Changing a nanobody's interface with a DUF192 protein

The target is a DUF192 domain-containing protein from an Actinomycetota bacterium, possibly just one domain of it. The site is a patch of largely hydrophobic strands bordered by charged loops, and the binder is a 126-residue nanobody. Nothing here is measured in a lab: the structures are predictions, and every outcome is judged from the computed interface.

Target sequence: MRVDHQVQPSVGVRASGRLRFSVTAPHCQGQLRLMVLDREGRVQHRMPLDPRGVRTPLQLTGFPRGEVFLVCAFCEDELVWSAPVLAG

Starting nanobody: QVQLQESGGGLVQAGGSLRLSCAASGGTFSSYYAAWFRQAPGKAREFAAGISGDGGSTDYEDSVKGRFTISRDNAKNTMYLQMNSLKPEDTAVYYCAASRIGGDLFRAIERVSKYWGKGTQVTVSS

Predicted complex (target, then binder):
């Protein structure tokens, strides 16, 4: 299952890029949430993450191509997975 | 499950040097990316320098590049910030923080870290 979300464009760039990733955070007995940070540490996107979507490829749209983002997964408030993802 | 303690702050004249230490306990520090943040009176906390778990990658805020050097000694579970050519605008409480992030986006440590020291005061007089 692929989940597409549109976010606001970054300054000065058409935000047509996509983040593609798969979360590998097993065993969350609470709310699983996703957070996307830019390289300055600013939050660009937050969303709940369905535990059934873990290990399923996800795609977020609306990111400036060529920039790297840190995609983070939290179980409750504990960081359980993160990866740098290039918007392409 | 790591505990962090800063030390090495103090009062120094402009142009002087200080070396800050961040000692980690309660875990294997080498598995954590780490960074120094600072907060001047009345200002938001800002990134100063960051270092990867093995020490192979570093980054600095532009205002400290060339003057500050971050390093770590994983055998001693300690991170350091060597601060040279200090200026009055470097006056701040300096905090260390650590996180197991999956890449060299060191500024993100502030947003995702649960492990912070209590801070050490650096005061630079003109």

Numbering is sequential along each chain, not an antibody scheme. Changes are always to the nanobody and lie in CDR3 unless noted. Each design is made from the running best, initially the starting nanobody, and compared with it.

1. Arg100Phe with Arg107Leu strongly disfavors complex formation in the calculations. Arg100 only grazes target Leu79 and Ser82, while Arg107 lies against target Glu40 and forms a salt bridge with it. The variant has no reliable pose. Losing that bridge is a plausible cause, but the changes cannot be separated here.

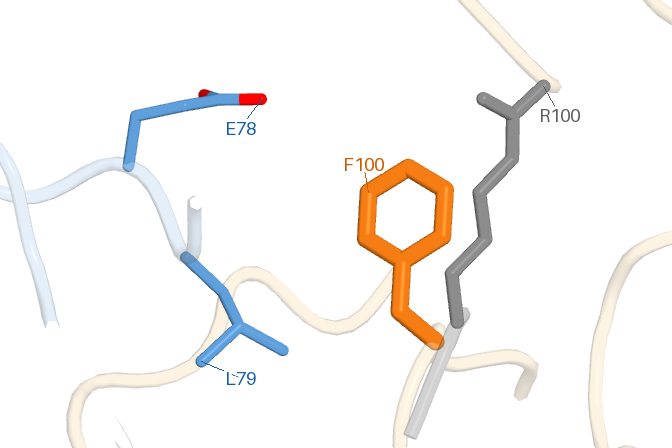
Arg100Phe overlaid on the earlier pose near target Glu78 and Leu79, with the old side chain gray, the new one orange and target residues blue. The close-ups each come from a single predicted structure, whose polar contacts are dashed; the description keeps to bonds found in a majority of the models.

2. Val112Asp gives a large predicted loss of affinity. The valine rests on target Phe74 and Leu79, and with aspartate the model finds no convincing placement. Burying a carboxylate against hydrophobic side chains probably costs too much desolvation.

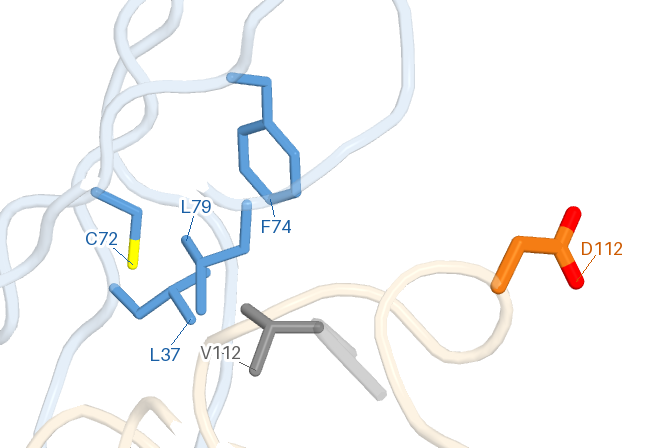
Val112Asp overlaid on the earlier pose, with target Leu37, Cys72, Phe74 and Leu79.

3. Ala108Leu with Val112Phe is predicted to make the nanobody bind far worse. Ala108 skims target Leu37, Gly41 and Leu70, close to the surface Val112 occupies. Both changes keep hydrophobic character but add bulk, so crowding could explain why no dependable pose emerges. Either might be responsible.

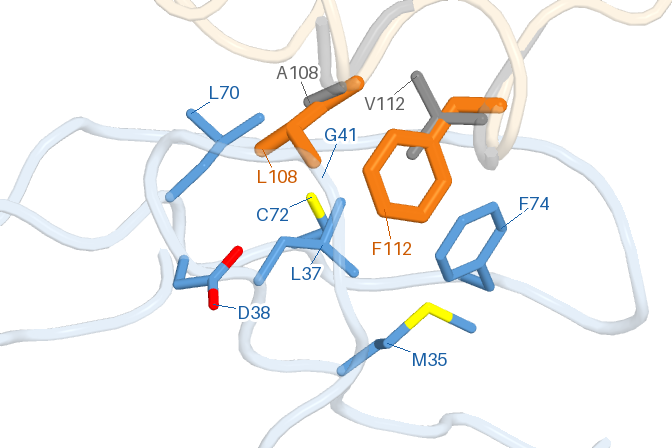
Val112Phe and Ala108Leu overlaid on the earlier pose, with target residues including Leu37, Leu70 and Phe74.

4. With Gly103Gln, the modelled nanobody appears to bind less tightly. The glycine just brushes target Pro84, and the variant's placement is uncertain. Glycine may matter here for its small size or for backbone angles that other residues adopt poorly.

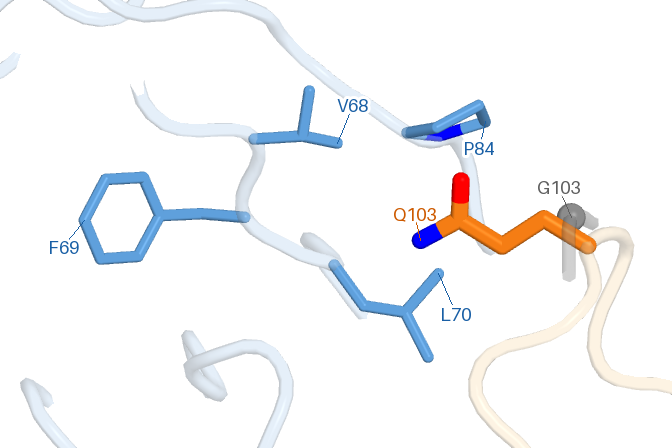
Gly103Gln, with target Val68, Phe69, Leu70 and Pro84.

5. Should Arg111Pro be made, recognition is expected to deteriorate sharply. Arg111 lies across target Leu37 and Val43, although its positive charge is near target Arg46. Proline removes both that charge and the long chain, and it restricts the backbone. With no trustworthy pose, the cause stays open.

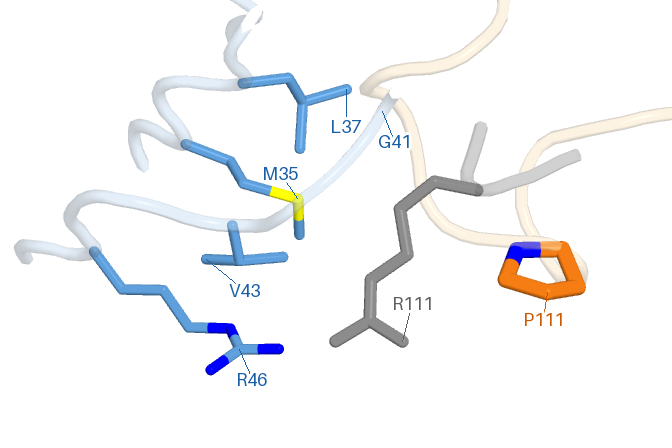
Arg111Pro overlaid on the earlier pose, with target residues including Leu37, Val43 and Arg46.

6. In predicted binding, the Arg100Gln variant is essentially unchanged. Glutamine grazes target Leu79 and Ser82 just as arginine does, so this peripheral position seems not to need a charge. The starting nanobody remains the running best.

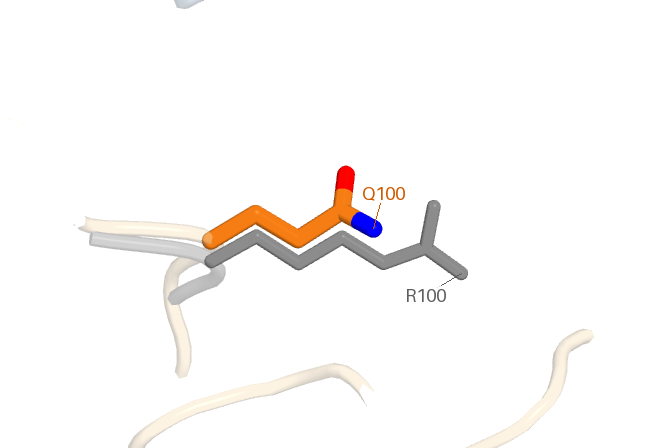
Arg100Gln, with no target residue near enough to draw.

7. The calculations indicate that Val112Trp with Lys114Val strongly disfavors the complex. Tryptophan puts a double ring where valine meets target Phe74 and Leu79, and replacing Lys114 removes its salt bridge to target Glu78. No credible pose results. Overfilling position 112 is a reasonable suspect, though this pair does not isolate it.

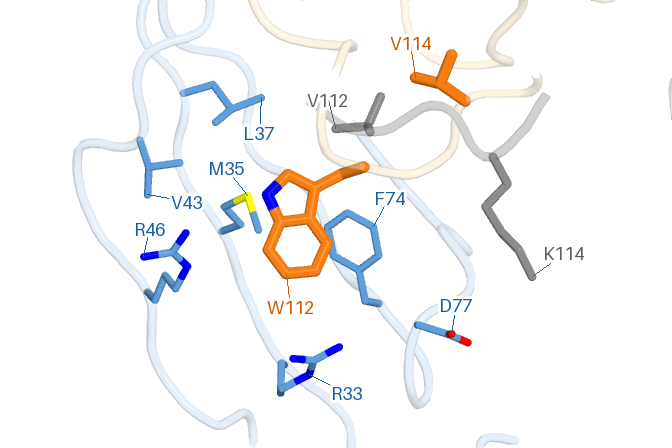
Val112Trp and Lys114Val overlaid on the earlier pose, with target residues including Leu37, Phe74 and Asp77.

8. Arg111Lys gives a predicted gain in affinity and becomes the running best. Lysine keeps the packing on target Leu37 and Val43 without the close approach to Arg46, which probably eases repulsion. Neighboring contacts shift too: nanobody Leu105 reaches target Val68, Ala108 and Val112 settle on target Leu37, and Val112 leaves Leu79.

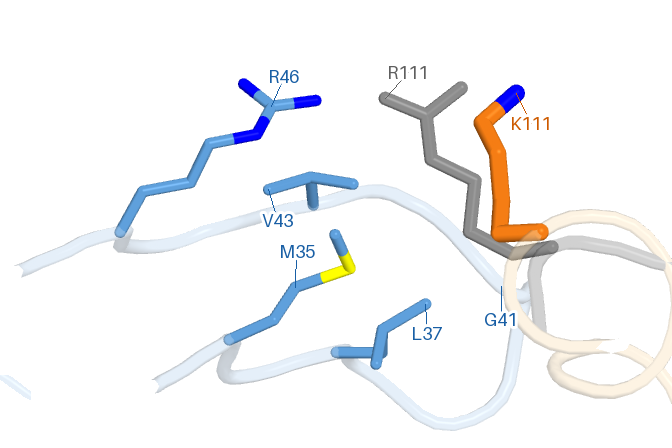
Arg111Lys, with target residues including Leu37, Val43 and Arg46.

9. Arg107Ala makes the nanobody bind far worse in the model. Alanine still touches target Glu40 but cannot form the salt bridge, and nanobody Val112 slips from target Leu37 back to Leu79. The charge pair seems to be what counts, which also fits design 1.

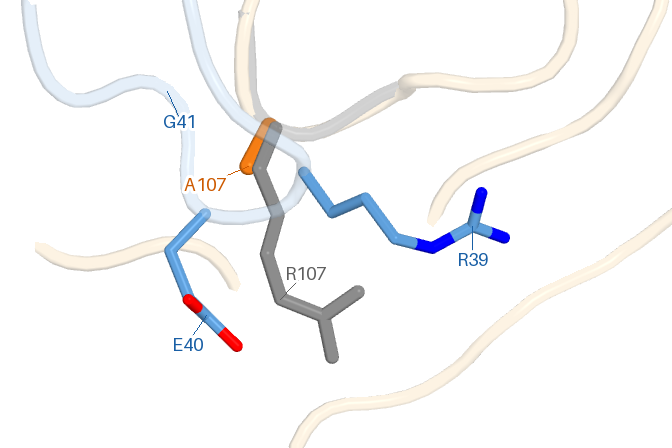
Arg107Ala, with target Arg39, Glu40 and Gly41.

10. With Gly103Glu, predicted binding is much weaker. Glutamate presses on target Pro84, where glycine only brushes Pro84 and Leu70. Meanwhile nanobody Leu105 loses target Val68 and Phe69, and Ala108 loses Leu37. As with glutamine, a side chain here probably disturbs how the loop sits, and the added contact does not compensate.

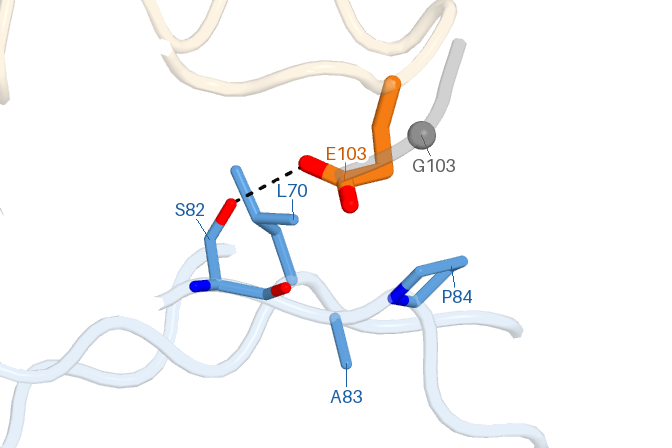
Gly103Glu, with target Leu70, Ser82, Ala83 and Pro84.

11. If Leu105Phe is made, recognition is expected to improve, and this design becomes the running best. The ring retains leucine's contacts with target Arg39, Val68, Phe69 and Leu70 and extends to Asp38. Nanobody Asp104 also gains a backbone hydrogen bond with target Arg39. The broader, flat side chain seems to cover this patch more fully.

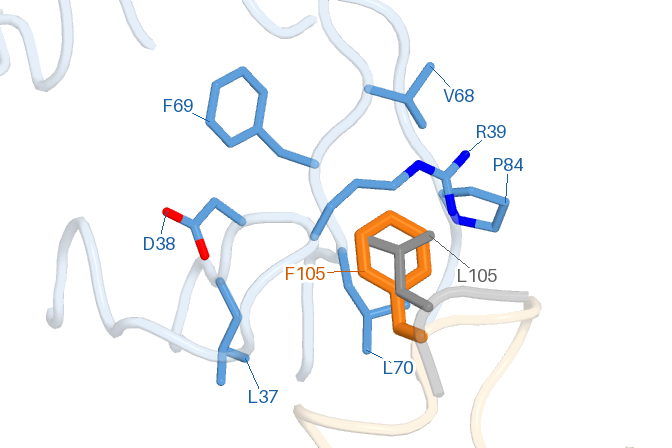
Leu105Phe, with target residues including Asp38, Arg39, Val68, Phe69 and Leu70.

12. Binding-wise, the Phe105Asp variant is predicted to be badly impaired. A short, charged side chain replaces the ring lying on target Val68, Phe69 and Leu70, and the model cannot settle on a pose. Any attraction to target Arg39 apparently fails to replace the hydrophobic packing.

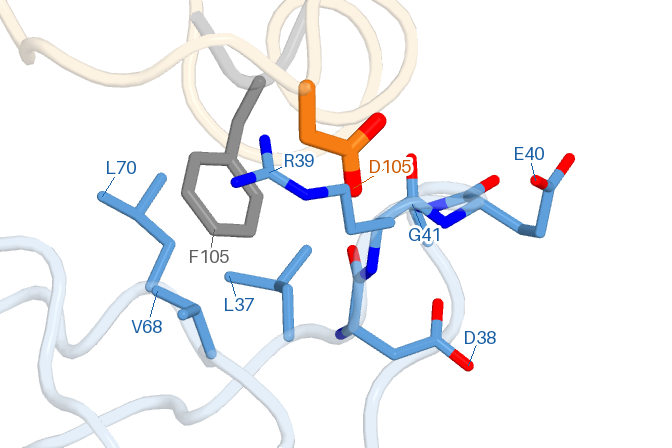
Phe105Asp overlaid on the earlier pose, with target residues including Asp38, Arg39, Val68 and Leu70.

13. Val112Tyr strongly disfavors the computed complex. Valine in the running best fits against target Leu37 and Phe74, whereas tyrosine yields no reliable pose. This time the aromatic change is made alone, supporting the idea that the space is too tight for a ring, as designs 3 and 7 suggest.

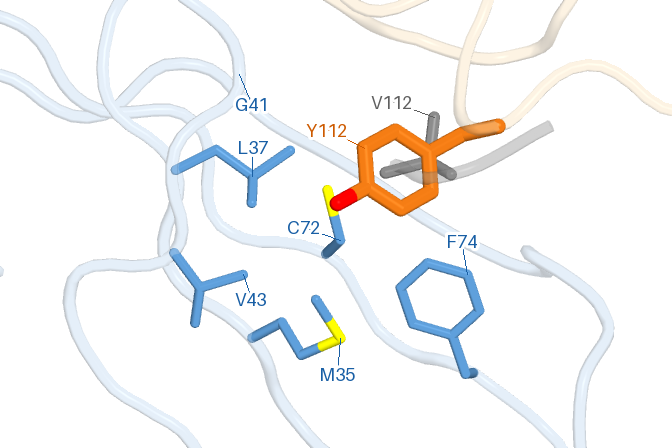
Val112Tyr, with target residues including Leu37, Cys72 and Phe74.

14. Tyr115Ile leaves predicted affinity about level. Tyrosine's hydrogen bond to target Glu78 goes, isoleucine makes no lasting contact, and nanobody Lys114 loses its salt bridge to Glu78. Lys111 gains a hydrogen bond to the backbone of target Gly41, which may compensate, or the Glu78 contacts may simply contribute little. The change is not kept.

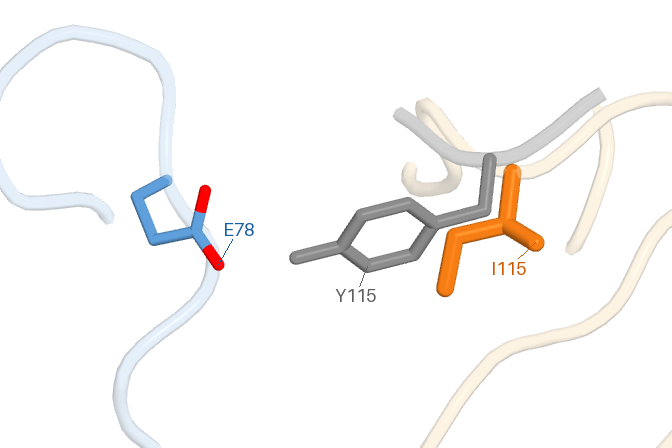
Tyr115Ile, with target Glu78.

15. Asp54Ser in CDR2, together with Ser99Ala, is predicted to make the nanobody bind better, and both enter the running best. Position 54 has no stable target contact before or after, and position 99 grazes target Leu79 either way. Nanobody Tyr115 now also packs against target Glu78. These contacts do not really explain the gain, and neither change can be credited alone.

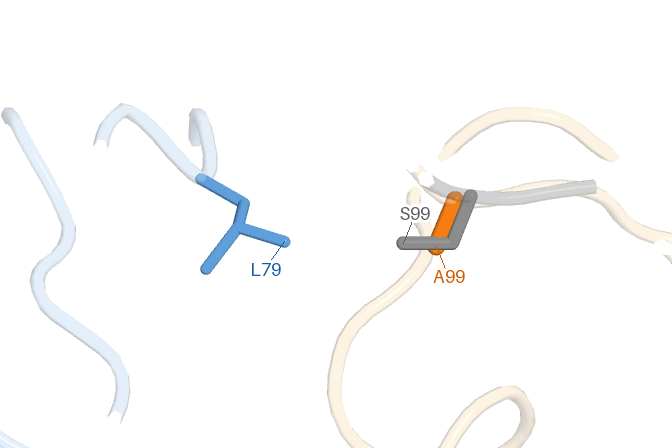
Ser99Ala, with target Leu79.

16. With Lys111Pro, the modelled nanobody appears to bind about as tightly, so lysine stays. Proline keeps the contact with target Leu37 and gives up Val43. Compare design 5, where the same residue brings a large predicted loss. Phe105, Ser54 and Ala99 have arrived since then, and perhaps a better anchored loop depends less on position 111.

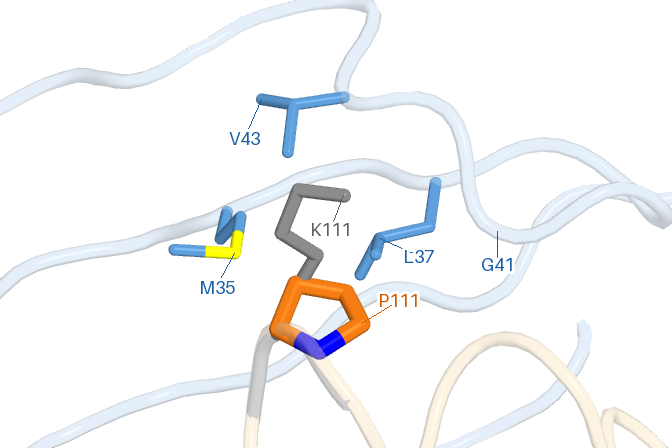
Lys111Pro, with target Met35, Leu37, Gly41 and Val43.

17. Should Tyr115Thr be made, recognition is expected to stay much the same, and the running best stands. Threonine loses tyrosine's packing and hydrogen bond with target Glu78, and the Lys114 salt bridge disappears again. Together with design 14, this suggests that the Glu78 contacts are dispensable.

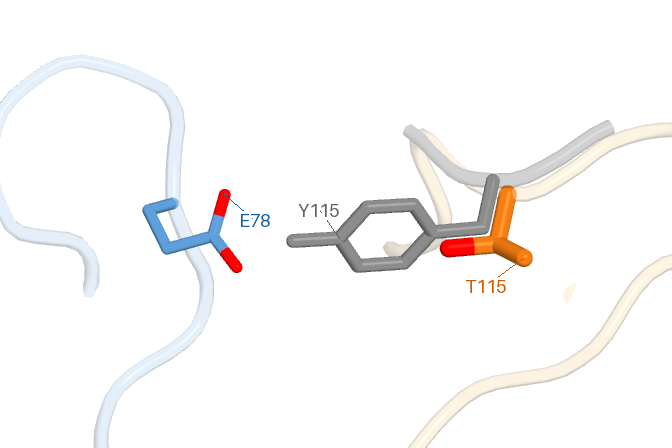
Tyr115Thr, with target Glu78.

The best overall is design 15, carrying Asp54Ser, Ser99Ala, Leu105Phe and Arg111Lys. It is predicted to bind far better than the starting nanobody, with a confidently modelled interface.

Final nanobody: QVQLQESGGGLVQAGGSLRLSCAASGGTFSSYYAAWFRQAPGKAREFAAGISGSGGSTDYEDSVKGRFTISRDNAKNTMYLQMNSLKPEDTAVYYCAAARIGGDFFRAIEKVSKYWGKGTQVTVSS

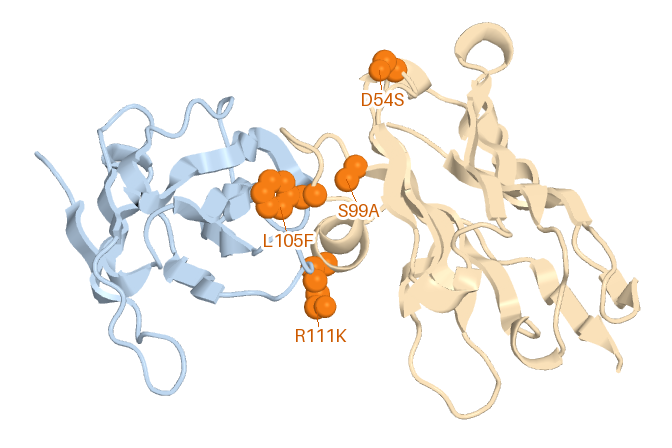
The final complex, with the target pale blue, the nanobody pale orange and the side chains that differ from the start as orange spheres.

For this target, the predictions favor a CDR3 that covers the hydrophobic strands and pairs a charge with the adjoining loop. Nanobody position 105 wants a large hydrophobic side chain, phenylalanine over leucine, on target Val68, Phe69 and Leu70. Position 112 wants a compact one, valine, against target Leu37 and Phe74. Position 107 wants arginine opposite target Glu40, and position 103 does best as glycine. At 111, lysine is favored over arginine near target Arg46, while proline is tolerated only in the later background. Nanobody Ile101 on target Leu70 and the backbone hydrogen bond from Gly102 to target Ser82 are present in both the starting and final models, but are untested.

Positions 100 and 115 look more forgiving. The changes to avoid, on these predictions, are aspartate at 105 or 112, aromatic rings at 112, glutamine or glutamate at 103, and removal of the positive charge at 107.